A lone tryptophan sits in a helix of the core-binding domain of the Synechocystis sp. tyrosine recombinase slr0733, with small hydrophobic residues and acidic side chains nearby. This surface is the target for a nanobody (VHH).

Target sequence: NNLSGLNQNILEELLRDKRSPNTRRTYAKALKDFFLTMAGEEPSPDVIAWFLSLDHFQAIAMVLRYRAELLAKDLKPATINVRLAAIKSLVNYAR

Starting nanobody: QWQLVESGGGLVQAGGSLRLSCTASGFSFDDIRMGWYRQTAGNEREWVAFIKRRGIIYYADSVKGRFTISRDNAKNTVYLQMNSLKPEDTAVYYCAALLLKDSGSYYTLTRYWGQGTPVTVSS

The structures and outcomes here are all computed, so treat any effect on binding as a plausible prediction that nobody has measured. Numbering runs sequentially along each chain, with no antibody scheme. Each round makes substitutions in the parent sequence, meaning the best design so far, and is judged against it.

## Round 1: Y58W

The binder's Tyr58, in CDR2, lies against target Leu3, Leu6, Ala49 and Ser53 and hydrogen bonds to the backbone of Leu52. Tryptophan here scores about level with the parent sequence and is not kept. The indole touches target Ala49, Leu52 and Ser53 but makes no hydrogen bond, so that bond is probably either dispensable or offset by the new packing.

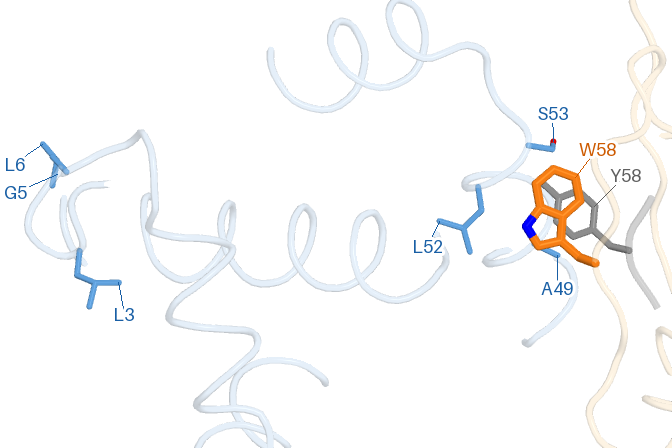
Y58W with target Leu3, Leu6, Ala49, Leu52 and Ser53, showing the old side chain in gray, the new one in orange and the target in blue. Here and below, any dashes link polar atoms that lie close in one sampled model; a bond that most other predictions lack is treated as absent in the text.

## Round 2: F50K

Phe50 in CDR2 covers target Asp46 and Ala49. The calculation strongly disfavors lysine at this position, and the nanobody can no longer be placed reliably. Although a positive charge near Asp46 looks attractive, a flexible, charged chain is likely a poor replacement for a flat, nonpolar ring.

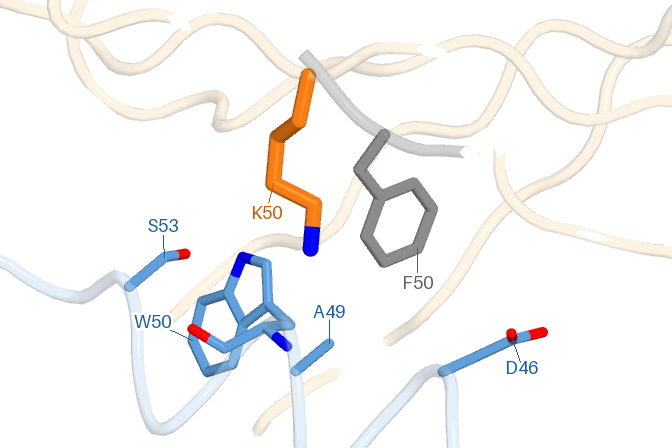
F50K beside target Asp46, Ala49, Trp50 and Ser53.

## Round 3: I57K

Ile57 in CDR2 only grazes target Leu3 and Ser4. With lysine the score is essentially unchanged, and the parent sequence stays. The new side chain finds no lasting partner on the target, which suggests that this position contributes little to the interface.

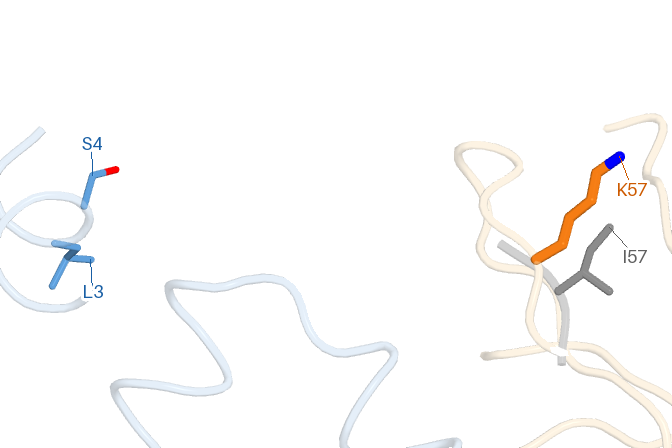
I57K near target Leu3 and Ser4.

## Round 4: F50V/L100Y

This pair shrinks the binder's Phe50, which rests on target Asp46 and Ala49, and enlarges Leu100 in CDR3, which leans on target Trp50. The variant scores far below the parent sequence, and no dependable complex is predicted. Losing the phenyl ring would fit round 2, but tyrosine could also crowd Trp50, and the two effects cannot be separated.

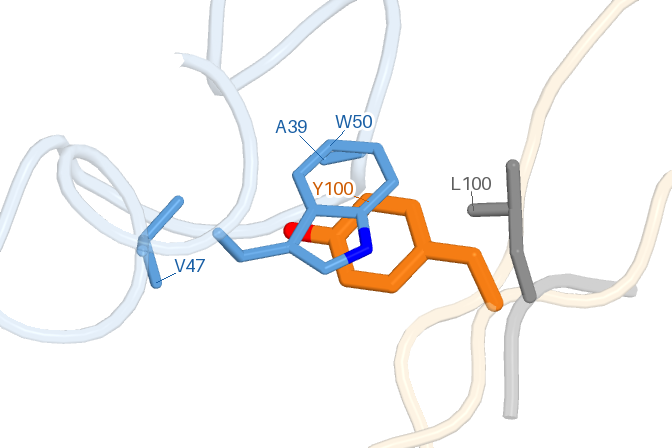
L100Y with target Ala39, Val47 and Trp50.

## Round 5: Y107E/L109I

In CDR3, Tyr107 contacts target Met38, Met62 and Arg65 and shares a backbone hydrogen bond with Met38, while Leu109 touches target Trp50. The double substitution roughly ties with the parent sequence and is not carried forward.

Glu107 forms a salt bridge with target Arg65, but the binder's Asp102 loses its own bridge to that residue. Ile109 meets target Ala39, Val47 and Trp50, adding a backbone hydrogen bond to Ala39, and binder Leu98 also reaches Trp50. These gains plausibly balance what is given up.

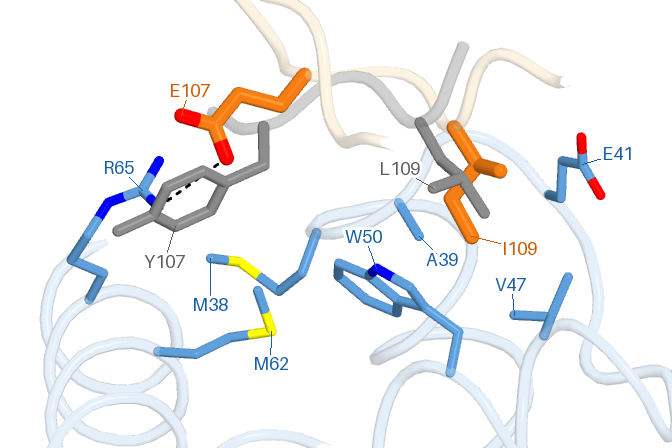
Y107E/L109I among target Met38, Ala39, Val47, Trp50, Met62 and Arg65.

## Round 6: Y58L/L109F

Leucine replaces the binder's Tyr58, which spans target Leu3, Leu6, Ala49, Leu52 and Ser53, and phenylalanine replaces Leu109 beside target Trp50. The calculation shows no real preference, so the parent sequence stands. Leu58 keeps only target Ala49, whereas Phe109 reaches target Glu41, Val47 and Trp50. Either both substitutions are tolerated or a gain at one hides a loss at the other.

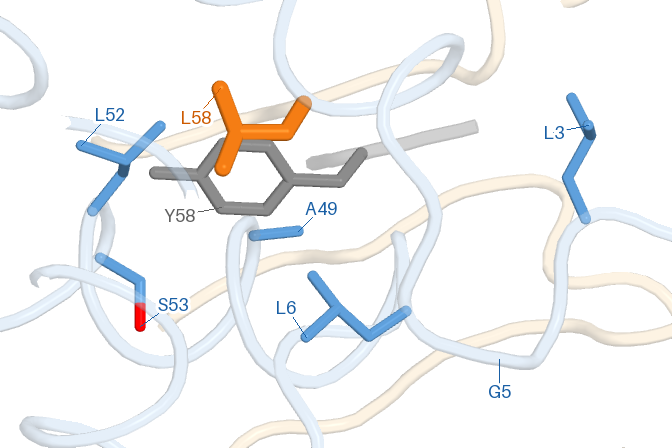
Y58L with target Leu3, Leu6, Ala49, Leu52 and Ser53.

## Round 7: R111Y

Arg111 in CDR3 forms salt bridges with target Glu41 and Asp46. The tyrosine variant is far inferior by the score, and its position on the target becomes uncertain. A guanidinium group can engage neighboring carboxylates through both charge and hydrogen bonds, a job that a neutral phenol presumably cannot take over.

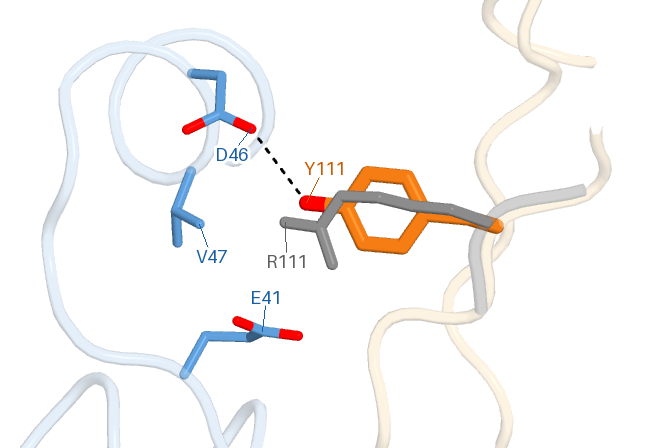
R111Y beside target Glu41, Asp46 and Val47.

## Round 8: Y107N/L109W

The binder's Tyr107, lying along target Met38, Met62 and Arg65, becomes a small polar residue, and Leu109, against target Trp50, becomes a large aromatic one. Together they score below the parent sequence. There is no trustworthy model of the new contacts, so lost packing at 107 and excess bulk at 109 both remain possible causes.

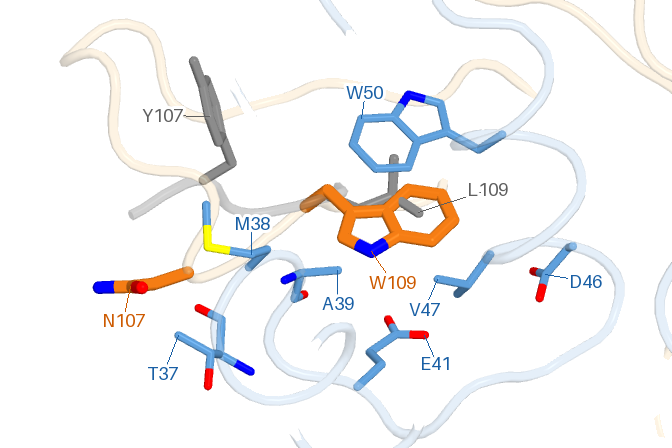
Y107N/L109W with target Met38, Ala39, Glu41, Asp46, Val47 and Trp50.

## Round 9: L109Y

Here the binder's Leu109, a neighbor of target Trp50, changes alone. Tyrosine is disfavored by the calculation, which settles on no clear binding mode. Since phenylalanine is tolerated in round 6, albeit with a second substitution, the ring itself may not be the trouble. The added hydroxyl could be too long or too polar for this spot.

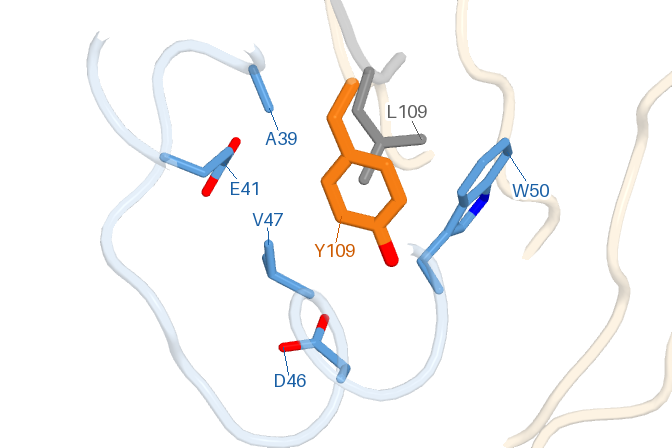
L109Y near target Ala39, Glu41, Asp46, Val47 and Trp50.

## Round 10: T108A/R111Y

Thr108 in CDR3 just brushes target Ala39, and Arg111 pairs with target Glu41 and Asp46. Changing both puts the design far below the parent sequence, without a reliable docked structure. R111Y does similar damage alone, so the lost salt bridges are a sufficient explanation and little can be said about T108A.

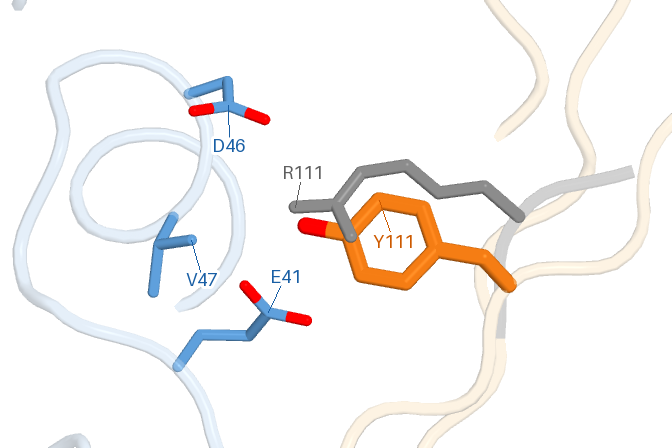
R111Y, from T108A/R111Y, with target Glu41, Asp46 and Val47.

## Round 11: L109V

This substitution shortens the binder's Leu109 where it meets target Trp50. Valine is inferior by the score and leaves the complex poorly defined. It may simply lack the reach. Branching near the backbone is a less likely cause, because isoleucine shares that feature and is tolerated as part of the pair in round 5.

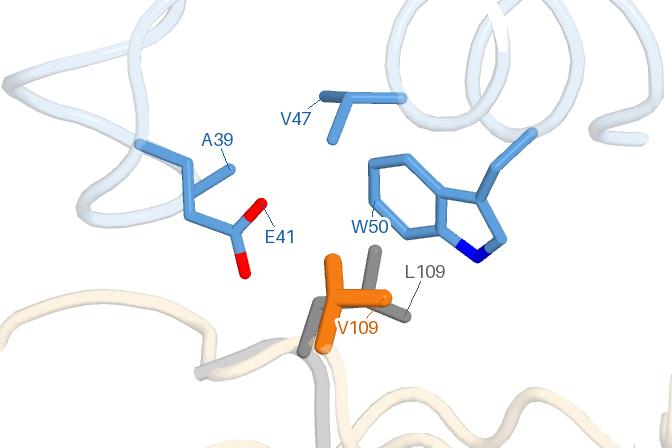
L109V beside target Ala39, Glu41, Val47 and Trp50.

## Round 12: G104Q

Gly104 in CDR3 makes only glancing contact with target Arg65. Glutamine here scores above the parent sequence, and G104Q is carried forward.

Gln104 has no persistent target contact of its own, but the loop's other contacts shift. Binder Leu98 gains target Trp50, Leu109 gains target Val47, and the backbone hydrogen bond of Tyr107 moves from target Met38 to Gly40. The salt bridge between binder Asp102 and target Arg65 disappears. Replacing a flexible glycine may steer CDR3 toward a shape that fits the hydrophobic patch more closely.

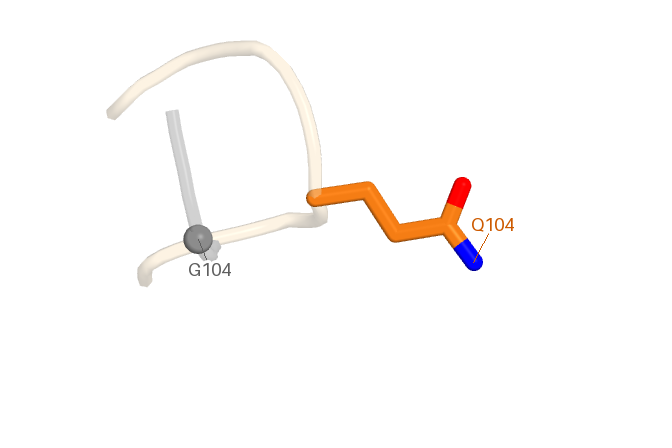
G104Q, with no target residue close enough to be drawn.

## Round 13: K101P

Lys101 in CDR3 has no consistent contact with the target. Proline in its place is heavily disfavored relative to the new parent sequence. It does not engage the target either, and binder Leu109 loses touch with target Val47. That small change hardly explains so large a drop. Proline restricts the backbone and removes an amide hydrogen, so it may interfere with the loop's preferred shape.

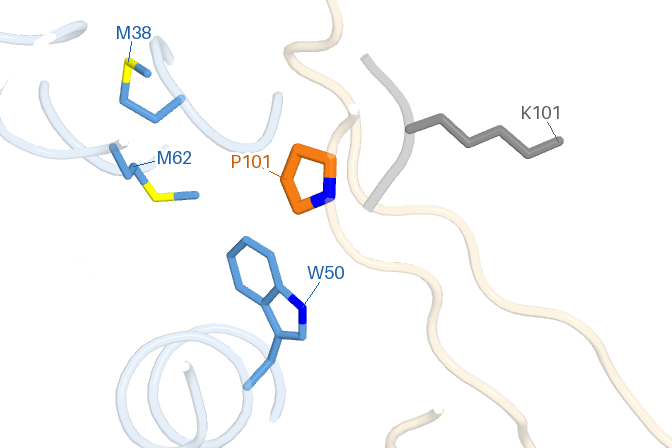
K101P with target Met38, Trp50 and Met62, the old binder laid onto the new pose.

## Round 14: R54D/K101P

In the parent sequence, Arg54 of CDR2 forms a salt bridge with target Asp55, while Lys101 has no regular partner there. The double variant scores far lower and cannot be docked with confidence. Aspartate could be repelled by Asp55, but K101P is already very costly alone, so the effect of reversing the charge is unknown.

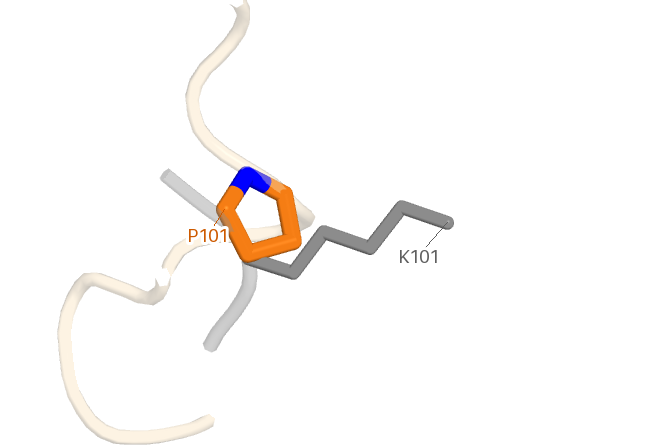
K101P, from R54D/K101P, with no target residue near enough to show.

## Round 15: K52S/L99V

Lys52 in CDR2 hydrogen bonds to the backbone of target Ser53 and rests against Asp55, whereas Leu99 in CDR3 makes no stable target contact. This pair is superior by the score and joins G104Q in the parent sequence.

Ser52 only skims target Ser53, and Val99 stays out of the interface. Binder Phe50 gains target Ser53 and leaves Asp46, while binder Leu109 gains target Ala39. Framework Trp47 loses target Ala49, and binder Tyr58 loses its hydrogen bond to target Leu52. Smaller side chains may let the surfaces settle differently, but the contacts give no clear explanation, and neither substitution can be credited alone.

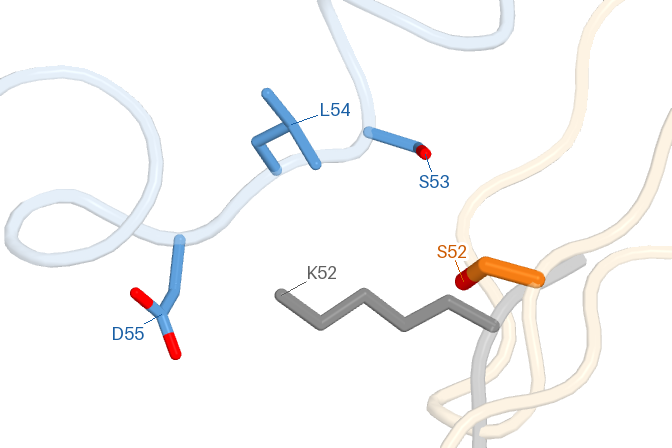
K52S beside target Ser53, Leu54 and Asp55.

## Round 16: I56T/R111W

Ile56 in CDR2 sits against target Ser53, and binder Arg111 still bridges target Glu41 and Asp46. The calculation strongly disfavors replacing them with threonine and tryptophan, and it yields no convincing complex. As with R111Y, an aromatic ring probably cannot satisfy the acidic pair, though I56T may add to the loss.

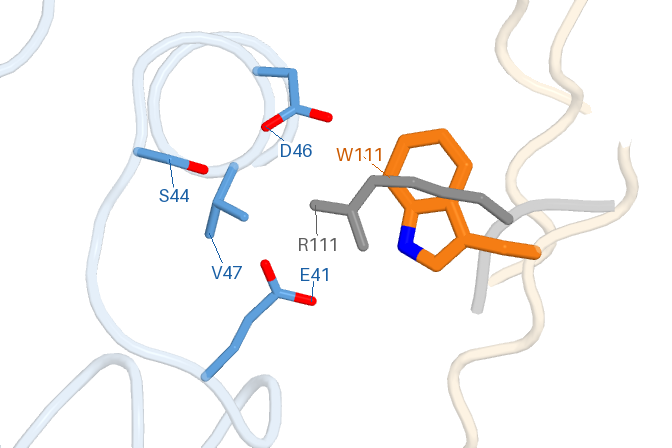
R111W with target Glu41, Ser44, Asp46 and Val47, the variant laid onto the earlier design's pose.

## Round 17: R33A

Arg33 in CDR1 lies against target Trp50 and hydrogen bonds to Ser53 and Gln58. The alanine variant scores below the parent sequence. Ala33 holds none of those contacts, although binder Arg54 gains packing with target Asp55, and binder Asp102 and Tyr107 engage target Arg65. These additions apparently do not make up for a long side chain that both covers the indole and reaches polar partners.

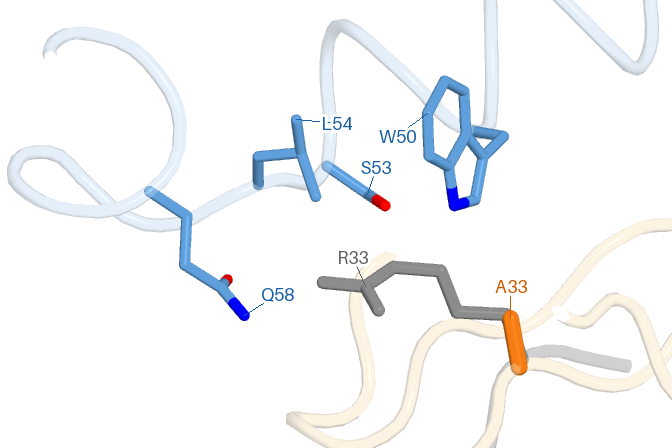
R33A with target Trp50, Ser53, Leu54 and Gln58.

## Round 18: K101P/T108G

Both positions are in CDR3, where Lys101 has no firm target contact and Thr108 lightly touches target Ala39 and Gly40. By the score, the combination is inferior to the parent sequence.

Pro101 and Gly108 have much the same contacts as their predecessors. Elsewhere, binder Arg53 gains a salt bridge to target Asp55, but binder Tyr58 leaves target Leu52, and binder Tyr107 loses both its packing against target Met38 and its backbone bond to Gly40. The drop is milder than in round 13. Glycine might relieve strain from the proline, although the parent sequence also differs.

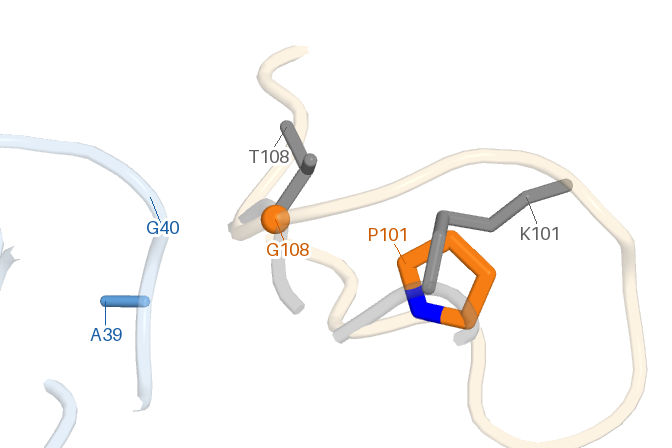
K101P/T108G near target Ala39 and Gly40.

## Round 19: Y107L/L109Y

The binder's Tyr107 touches target Met38 and bonds backbone to backbone with Gly40. Binder Leu109 makes a similar bond with target Ala39 and nestles among Ala39, Val47 and Trp50. Swapping the two residues scores far below the parent sequence.

Leu107 contacts target Met38, Met62 and Arg65, and Tyr109 contacts target Ala39, Glu41, Val47 and Trp50, but both backbone bonds are gone. Binder Asp102 regains its bridge to target Arg65, while binder Tyr58 loses target Leu52. Tyr109, already disfavored alone, may push the loop out of register, with Y107L possibly contributing.

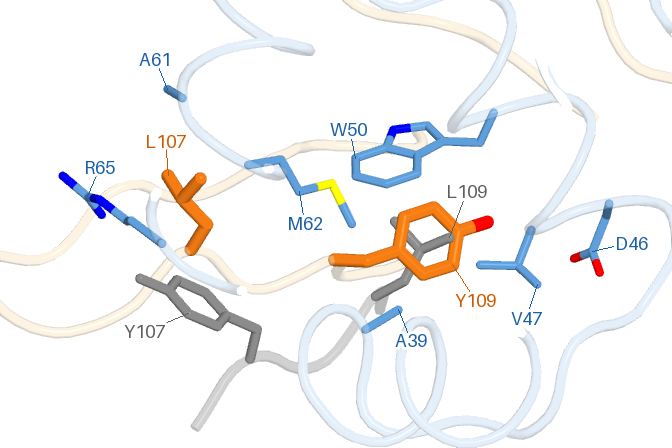
Y107L/L109Y among target Ala39, Asp46, Val47, Trp50, Met62 and Arg65.

## The best design and what the target wants

The best design carries K52S/L99V/G104Q. It scores far above the starting nanobody, and its interface is predicted with confidence.

Final sequence: QWQLVESGGGLVQAGGSLRLSCTASGFSFDDIRMGWYRQTAGNEREWVAFISRRGIIYYADSVKGRFTISRDNAKNTVYLQMNSLKPEDTAVYYCAALVLKDSQSYYTLTRYWGQGTPVTVSS

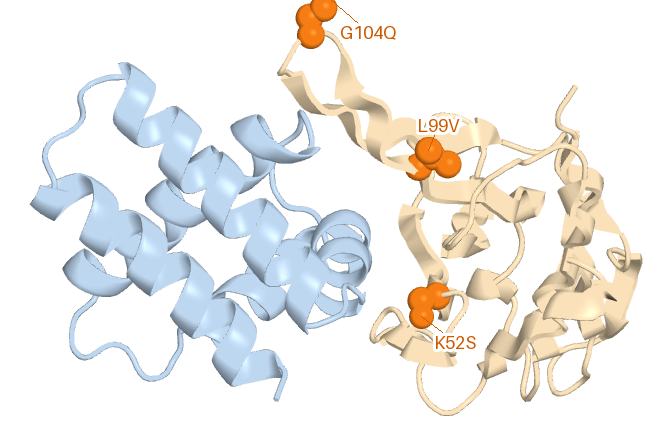
The whole final complex, with the target in pale blue, the binder in pale orange and the K52S/L99V/G104Q side chains as orange spheres.

The predictions favor a binder that surrounds target Trp50 with nonpolar surface, supplied here by Phe50, Leu98, Leu100 and Leu109. They favor keeping the ring at binder position 50, and keeping Arg33, which combines packing against Trp50 with hydrogen bonds. Position 109 appears to need a hydrophobic side chain of moderate reach. Leucine serves, isoleucine and phenylalanine are tolerated in the pairs tested, and valine and tyrosine are disfavored.

The target's Glu41 and Asp46 call for a positive partner. Every variant that replaces binder Arg111 with an aromatic residue scores far lower. Framework Tyr37 and Trp47 also contact Asp46 in the model, though neither is tested by substitution. The salt bridge to target Arg65, by contrast, seems optional, and binder positions 57 and 58 accept the changes tried.

Finally, the calculations favor a CDR3 whose backbone at 107 and 109 pairs with target Gly40 and Ala39, and they disfavor every variant with proline at 101. The gains in predicted binding come from substitutions whose new side chains hardly touch the target, so the favored approach is to preserve the hydrophobic center and Arg111 while adjusting the loop residues around them.